Interviewer: What is the target here?

Designer: A BON domain-containing protein from Streptomyces, and the sequence may cover just one of its domains. The binder is a nanobody, numbered straight along its chain.

Interviewer: These are the two starting sequences.
Target: MNPSDPPIPPGAEGHAEYRIAHLHQRLVDEGAADLGLRVEDRGGTVIISGSVPTAESRQTVLRVAAEVLAGLDRQVDVTVAELTAPDRAERLL
Starting nanobody, the first parent: QVQLQESGGGLVQAGGSLRVSCAASGRSVSDFDVAWFRQAPGKEREFLAAMLSVGVPLYGDSVRGRFTISRDYAKNSVDLQLDGLRPEDTAVYYCAAAKEYWLGFRESNYDYWGQGTQVTVSS

Backbone model:
């Protein structure tokens, strides 16, 4: 197999797994690396769940997910972890 | 189940290069998100780079531009090329594999770990 032949099947760029990889790349590039979010593809719906250390991280995840996963059915259930890095807004509510 | 074995560590002069390899047995490396971490004595384990199952590489900020991650299907391995090595790169280098798709590189995301390979960079 020639290394220059991409392993990506036709139309795969729209598939959830490649969009999720792109989302991961974007989050790393924006400094949101301290995450423990599980990602699942359930019947064509992308489910992202878990906690992040700060409200800033949560906002970054929500914004970037809306951008990268645009057009895909998704559920994004991300909370701020109270015990690791309490967010000013989340904690003061 | 998969078993991971690191190799390729050793002693190298500052400015030198090494290639560390994470060979998998039992399953294909392409079935997993595979990552490289390192840990110096008395420090927390640090994320270096990951090869996602779909073939997308990700890099930590501290090593971007110096380290290159790749998959070798013939060896069933995920390799990390370490260039421009410095004494502060001295550590045990670990590979790890995750069964599920995660965003982030917390150690708890990874289900399988190798035993580590020592990299020592002298001045």
């Amino acid at each position: 197999m020639n290394p220059s032949d991409p392993p990506i099947p036709p139309g795969a760029e729209g598939h959830a797994e490649y969009r999720i990889a792109h989302l991961h790349q974007r989050l790393v590039d924006e400094g949101a690396a301290d995450l423990g979010l599980r990602v699942e593809d359930r019947g064509g719906t992308v489910i992202i769940s878990g906690s992040v250390p700060t409200a800033e991280s949560r906002q970054t995840v929500l914004r970037v997910a809306a951008e990268v996963l645009a057009g895909l059915d998704r559920q994004v259930d991300v909370t701020v972890a109270e015990l690791t890095a309490p967010d000013r807004a989340e904690r003061l509510l | 189940q998969v078993q991971l074995q690191e190799s390729g560590g050793g002693l190298v002069q500052a400015g030198g290069s090494l290639r560390v390899s994470c060979a998998a047995s039992g399953r294909s490396v392409s079935d997993f998100d595979v990552a490289w971490f390192r840990q110096a004595p008395g420090k927390e384990r640090e994320f270096l780079a990951a090869m996602l199952s779909v073939g997308v590489p990700l890099y930590g900020d501290s090593v971007r531009g110096r380290f290159t991650i790749s998959r070798d299907y013939a060896k069933n391995s995920v390799d990390l090329q370490l260039d421009g090595l410095r004494p502060e790169d001295t550590a045990v280098y670990y590979c790890a594999a995750a069964k599920e798709y995660w965003l982030g590189f917390r150690e708890s995301n990874y289900d399988y770990w190798g035993q580590g390979t020592q990299v020592t960079v002298s001045s």
Where on the target does the nanobody sit?

Designer: On a helix running from E17 to D29, on the neighboring strand residues L37, R38 and V39, and on the loop from A33 to G36. That surface mixes greasy residues (A21, L23, L27, V28, V39) with polar or charged ones (H24, Q25, D34, R38). The nanobody's CDR2 lies against the helix, while its CDR3 reaches the helix, loop and strand.

Interviewer: How firm is all this?

Designer: Everything here is computed: a structure prediction model, not a lab measurement, supplies both the poses and the verdicts. Whether any candidate really binds is unknown.

Interviewer: Take P57V/Y101F. In CDR2, P57 only grazes the target's Q25. In CDR3, Y101 packs against V39 and pairs with it backbone to backbone. Which direction does the predicted affinity for the target move?

Designer: Nowhere; it is predicted to stay put, so the parent is kept. V57 still grazes Q25, and F101 keeps the backbone pairing but loses the packing on V39. Perhaps the tyrosine's hydroxyl matters little here, though the paired edits could also mask each other.

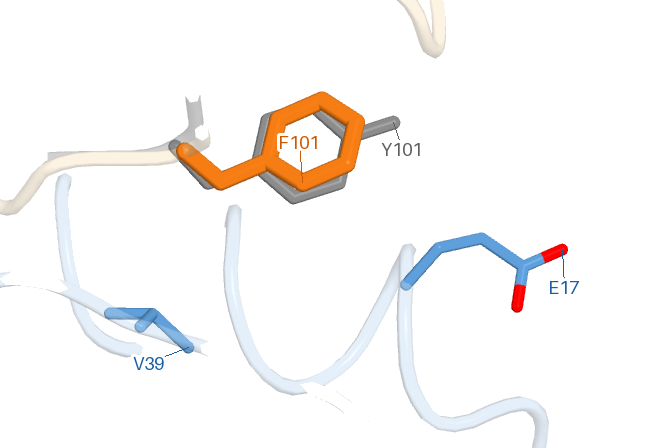
Y101F beside the target's E17 and V39, with the old side chain in gray, the new one in orange and target residues in blue. Each close-up shows one of several predicted models, with close polar atoms joined by dashes; the text counts only contacts that most of the models share.

Interviewer: Next, E100S/L103I, both in CDR3. E100 forms a salt bridge with the target's R38. L103 is buried among L23, H24, L27, L37, V39 and I48, and its backbone pairs with L37. Does this sacrifice predicted binding strength?

Designer: Yes, the model expects strength to be sacrificed, and the parent stays. S100 merely grazes R38, while I103 keeps the backbone pairing but no longer packs on L37 or I48. The lost charge pair and the looser greasy fit could each contribute; this candidate can't separate them.

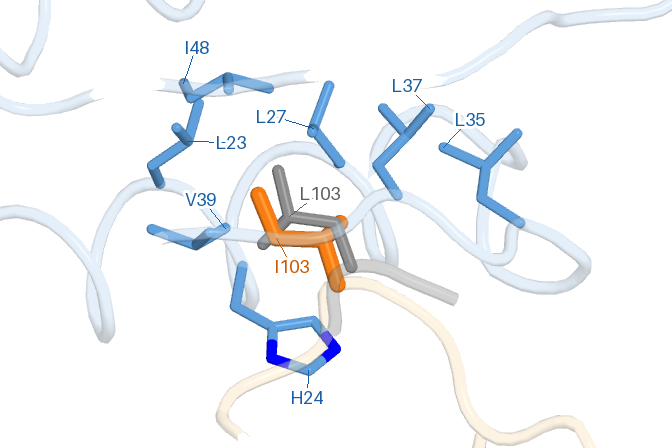
L103I among the target's L23, H24, L27, L35, L37, V39 and I48.

Interviewer: Now W102F/G104H. W102 packs over G36, L37 and R38, and both W102 and G104 use their backbones to hydrogen-bond to H24. What outcome for binding would you anticipate?

Designer: A steep predicted decline, so the parent is unchanged. The model doesn't settle on a trustworthy placement for either new residue, so there are no contacts to interpret. Histidine is much bulkier than glycine, which may be part of the trouble, but the edits came together.

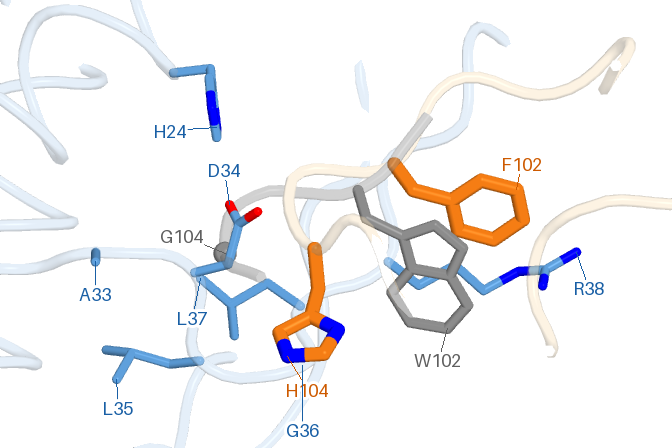
W102F and G104H near the target's H24, A33, D34, L35, G36, L37 and R38.

Interviewer: Then L52A/L58A in CDR2. L52 packs on A21, and L58 on H24 and Q25. Would you expect this to help the binder engage the target?

Designer: No, it should hinder engagement badly; the parent holds. Both alanines leave only glancing contact. V56 picks up H22, Y59 gains a backbone hydrogen bond to Q25 and Y101 one to E17, but L103 loses V39. The likely reason is that alanine is too small to replace leucine's greasy surface.

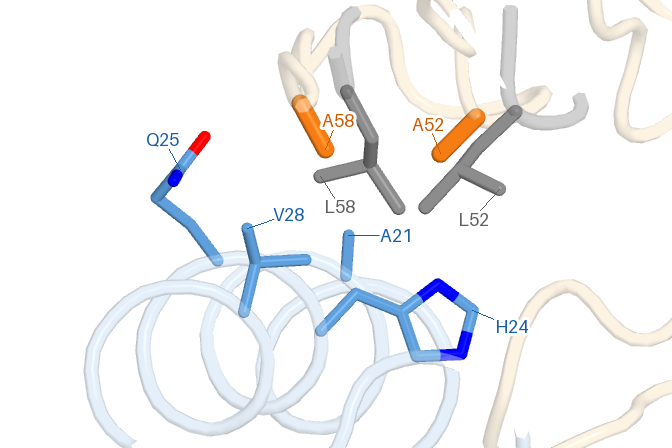
L52A and L58A facing the target's A21, H24, Q25 and V28.

Interviewer: What about P57T/L103Y? P57 still only brushes Q25, and L103 still fills the greasy pocket. Which direction does the predicted affinity move?

Designer: Downward, and by a lot, so the parent remains. Neither new residue gets a reliable position, so the contacts explain nothing directly. A larger, partly polar tyrosine may suit that pocket poorly, though T57 came along with it.

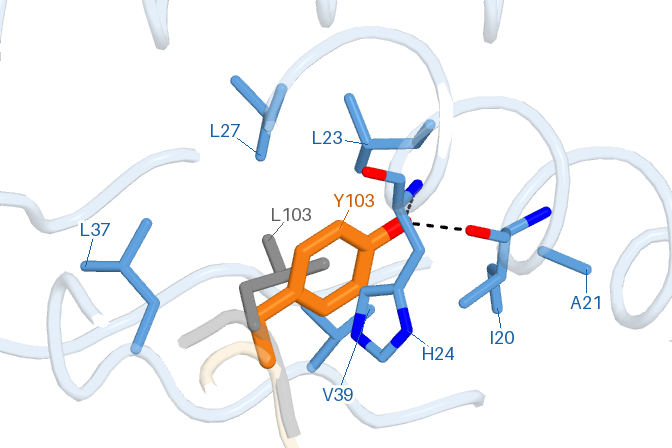
L103Y near the target's I20, A21, L23, H24, L27, L37 and V39.

Interviewer: L58I is a single edit, again at the leucine resting on H24 and Q25. Does it sacrifice predicted binding strength?

Designer: Yes, some strength is predicted to be lost, and the parent stands. I58 still packs on both residues. Elsewhere, V54 loses Y18, and the binder's D61 comes close to the target's D29. Those two negative charges would repel, which may account for some of the drop.

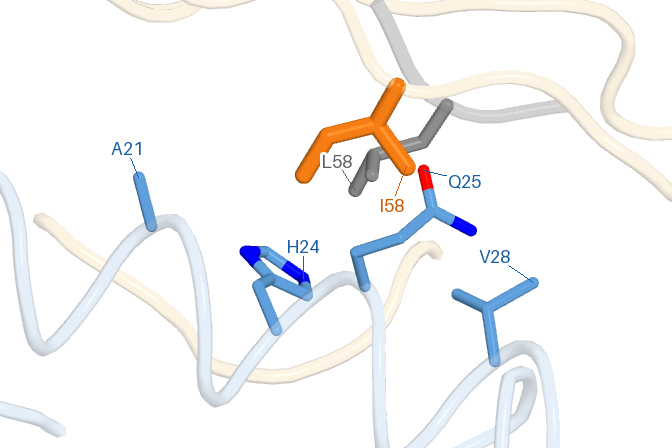
L58I against the target's A21, H24, Q25 and V28.

Interviewer: F105Y adds a hydroxyl to a CDR3 ring that packs on H24 and V28. What outcome would you anticipate?

Designer: A predicted decline; the parent is kept. Y105 holds on to V28 but trades H24 for A33. Perhaps the added polar group is poorly served on this largely greasy patch.

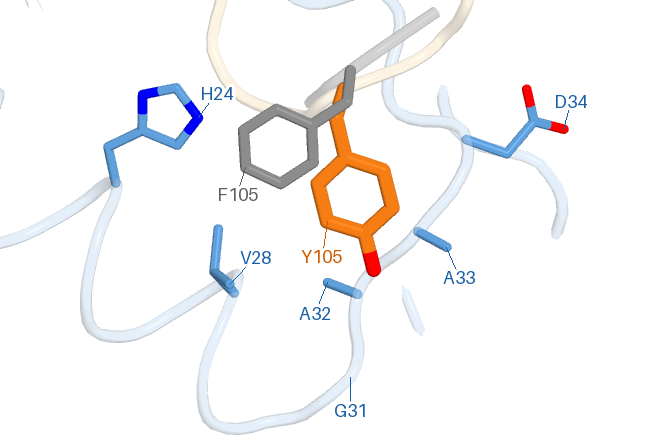
F105Y near the target's H24, V28, G31, A32, A33 and D34.

Interviewer: L103V, this time alone, trims the leucine in the greasy pocket. Would you expect it to help the binder engage the target?

Designer: No, it should hinder engagement severely, so the parent doesn't change. V103 keeps its backbone pairing with L37 but packs only on H24. Valine is shorter, so it probably can't fill the space leucine occupies.

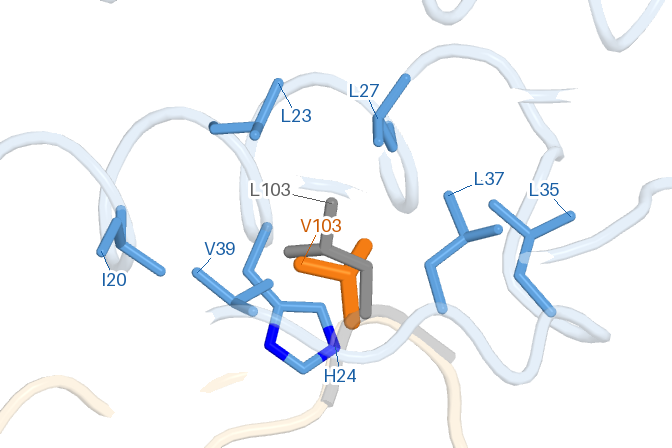
L103V among the target's I20, L23, H24, L27, L35, L37 and V39.

Interviewer: Y101K returns to the tyrosine that packs on V39 and pairs with its backbone. Which direction does the predicted affinity move?

Designer: Upward, and this candidate becomes the new parent. K101 keeps both contacts, so the contacts themselves don't explain the gain. Lysine's positive charge near the target's negative E17 might help, but the model shows no direct contact between them.

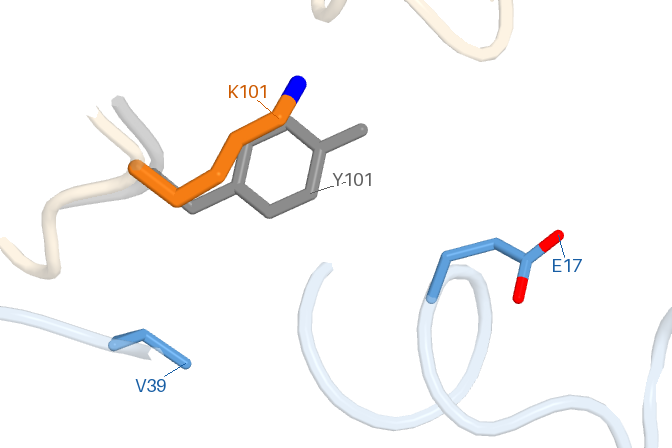
Y101K beside the target's E17 and V39.

Interviewer: On that parent, try S28P/E100H. S28, in CDR1, has no steady contact with the target; E100 packs on R38 and forms a salt bridge with it. Does this sacrifice predicted binding strength?

Designer: No, strength is predicted to improve, and both edits carry forward in a new parent. P28 still has no steady contact. H100 packs on R38 and swaps the salt bridge for a hydrogen bond, so a polar ring seems able to serve there. How much each edit contributes is unresolved.

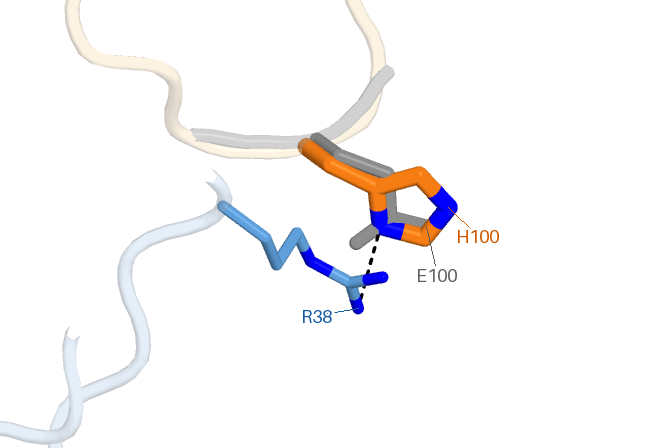
E100H facing the target's R38.

Interviewer: L58N/G104Y changes the CDR2 leucine on H24 and Q25, plus the glycine whose backbone bonds to H24. What outcome would you anticipate?

Designer: A large predicted decline, leaving the parent in place. Again the model can't place either new residue with confidence. Asparagine gives up greasy surface and tyrosine adds bulk; either could hurt, and the pair doesn't say which.

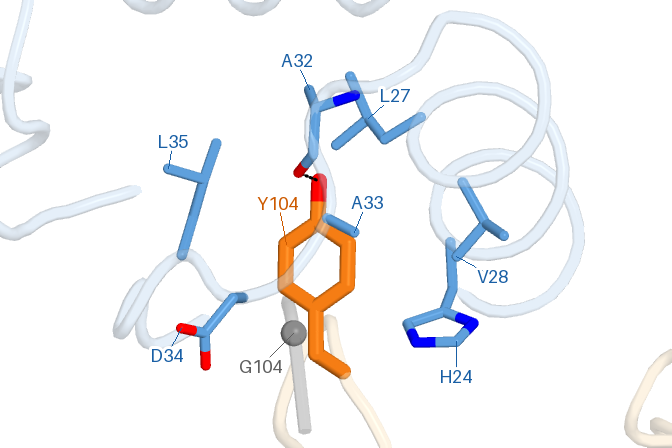
G104Y near the target's H24, L27, V28, A32, A33, D34 and L35.

Interviewer: N109L sits late in CDR3, where the N109 side chain hydrogen-bonds to the backbone of L35. Would you expect it to help engagement?

Designer: No, it should hinder it, and the parent stays. L109 packs on G36 instead, and R106 no longer packs on L35. L103 gains a backbone pairing with G36, but that doesn't rescue the candidate. A greasy side chain can't replace the lost hydrogen bond, a plausible cause.

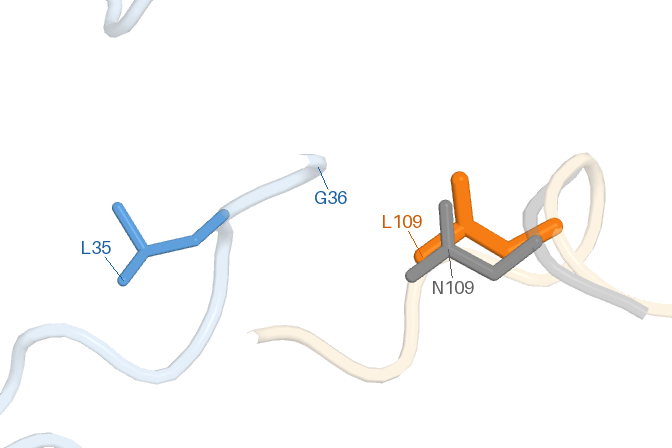
N109L near the target's L35 and G36.

Interviewer: W102F/N109D pairs the tryptophan over G36, L37 and R38 with that same asparagine. Which direction does the predicted affinity move?

Designer: Sharply downward; the parent is retained. F102 keeps its backbone hydrogen bond to H24 but loses all the packing, and D109 only skims L35. Phenylalanine's smaller ring may not cover the strand, though N109D may share the blame.

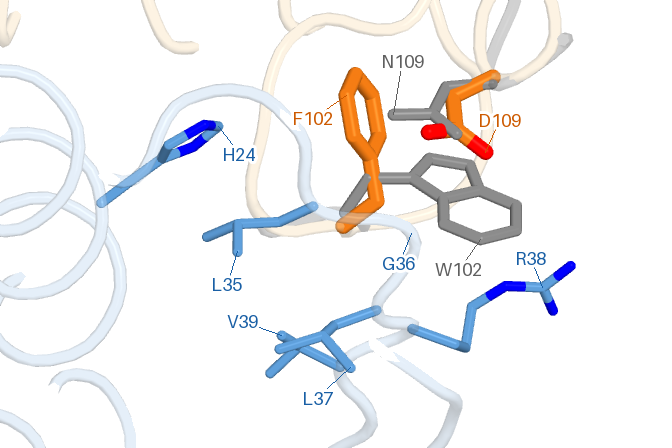
W102F and N109D near the target's H24, L35, G36, L37, R38 and V39.

Interviewer: L58Y/W102M alters the leucine on H24 and Q25 and the same tryptophan. Does it sacrifice predicted binding strength?

Designer: Yes, a great deal of it, so the parent survives. Y58 finds no steady contact. M102 keeps the packing but loses the backbone hydrogen bond to H24, and the binder's R64 drops its salt bridge with D29. With so many losses, no single cause stands out.

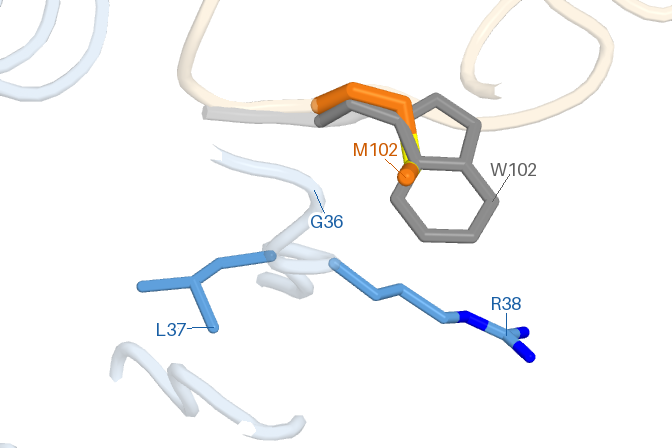
W102M over the target's G36, L37 and R38.

Interviewer: K101S/R106P touches the lysine on V39 and also R106, which packs on L35 and G36 and forms a salt bridge with D34. What outcome would you anticipate?

Designer: A heavy predicted decline, with no change of parent. S101 keeps only the backbone pairing. P106 packs on D34, L35 and G36 but has no charge to offer D34, and N109 loses its bond to L35. The missing charge pair is a reasonable suspect, not a proven one.

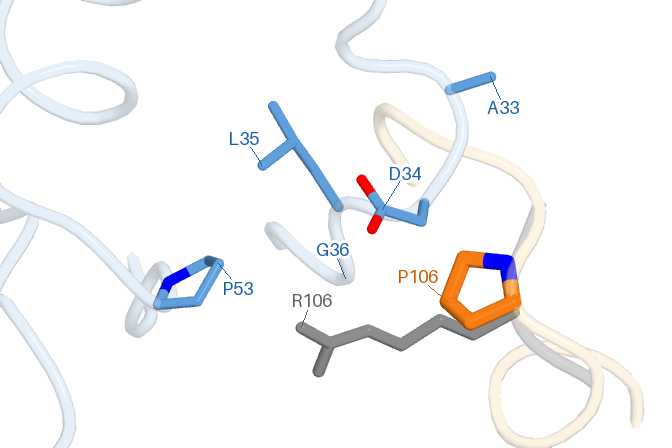
R106P near the target's A33, D34, L35, G36 and P53.

Interviewer: R106Y replaces that same arginine with an aromatic residue. Would you expect it to help engagement?

Designer: Yes, it should help, and it becomes the new parent. Y106 packs on D34, L35 and G36 and hydrogen-bonds to D34, including its backbone. L103 gains a backbone pairing with G36, while F105 loses one with A33 and N109 loses its bond to L35. A tyrosine can combine ring packing with hydrogen bonding, which may outweigh those losses.

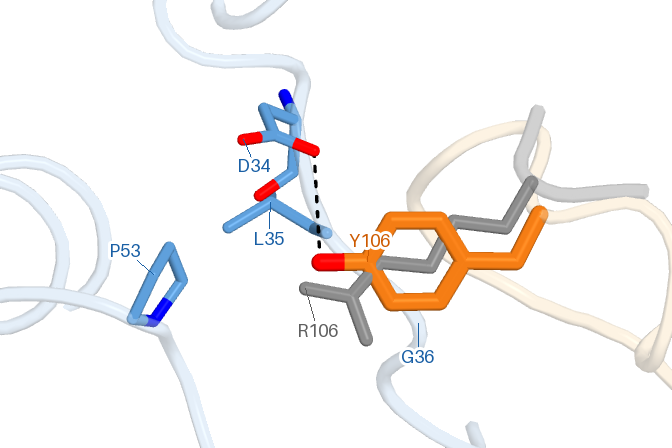
R106Y near the target's D34, L35, G36 and P53.

Interviewer: N109Q lengthens the asparagine, which in this parent only lightly touches L35 and G36. Which direction does the predicted affinity move?

Designer: Downward, so the R106Y parent stands. Q109 makes the same light contacts, but L103 loses its backbone pairing with G36. The longer side chain may disturb the loop, though the contacts don't show how.

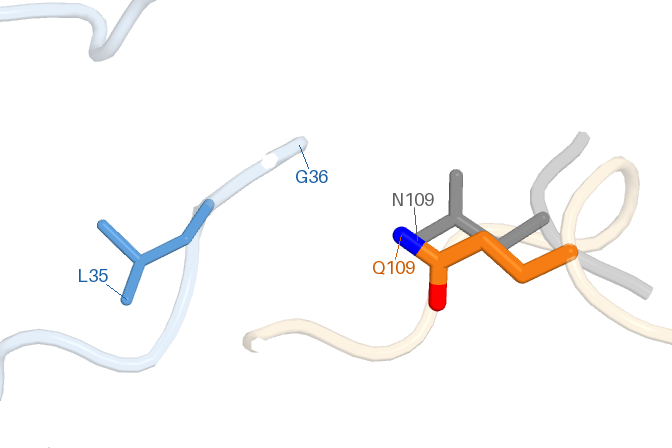
N109Q near the target's L35 and G36.

Interviewer: So which candidate finishes as the overall best?

Designer: The one carrying S28P/E100H/Y101K/R106Y, predicted to be far better than the starting nanobody.
Final nanobody: QVQLQESGGGLVQAGGSLRVSCAASGRPVSDFDVAWFRQAPGKEREFLAAMLSVGVPLYGDSVRGRFTISRDYAKNSVDLQLDGLRPEDTAVYYCAAAKHKWLGFYESNYDYWGQGTQVTVSS

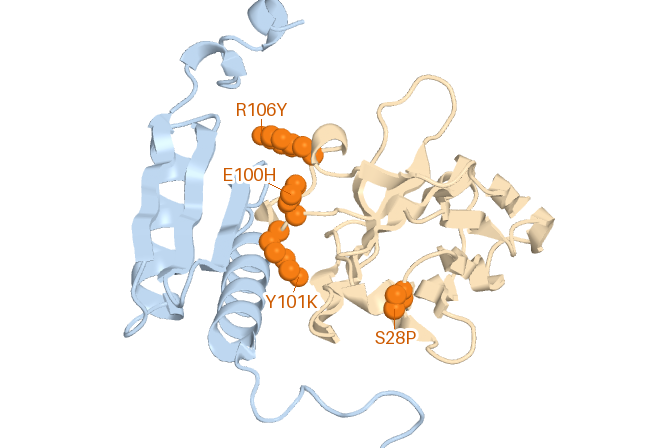
The whole final complex, with the target in pale blue, the binder in pale orange and the side chains that differ from the start as orange spheres.

Interviewer: What does this target want from a binder?

Designer: The predictions favor a greasy anchor at the center of CDR3. L103 fills the pocket around L23, L27, L37, V39 and I48; valine alone fails badly there, and isoleucine and tyrosine fail in pairs. Next to it, they favor W102 over G36, L37 and R38, and a small G104, though every edit at those two positions came with another.

In CDR2, they favor leucine at 58 against H24 and Q25: even isoleucine costs something. L52 on A21 also looks worth keeping, on thinner evidence. F105 should stay purely greasy.

Around the rim, polar groups pay. Position 100 needs a partner for R38, and both glutamate and histidine provide one. Lysine suits 101, tyrosine suits 106 beside D34, and asparagine remains the best choice tried at 109.

What to avoid is shrinking the central greasy residues, adding bulk at G104, or bringing negative charge near D29. The last two are cautions, not isolated effects.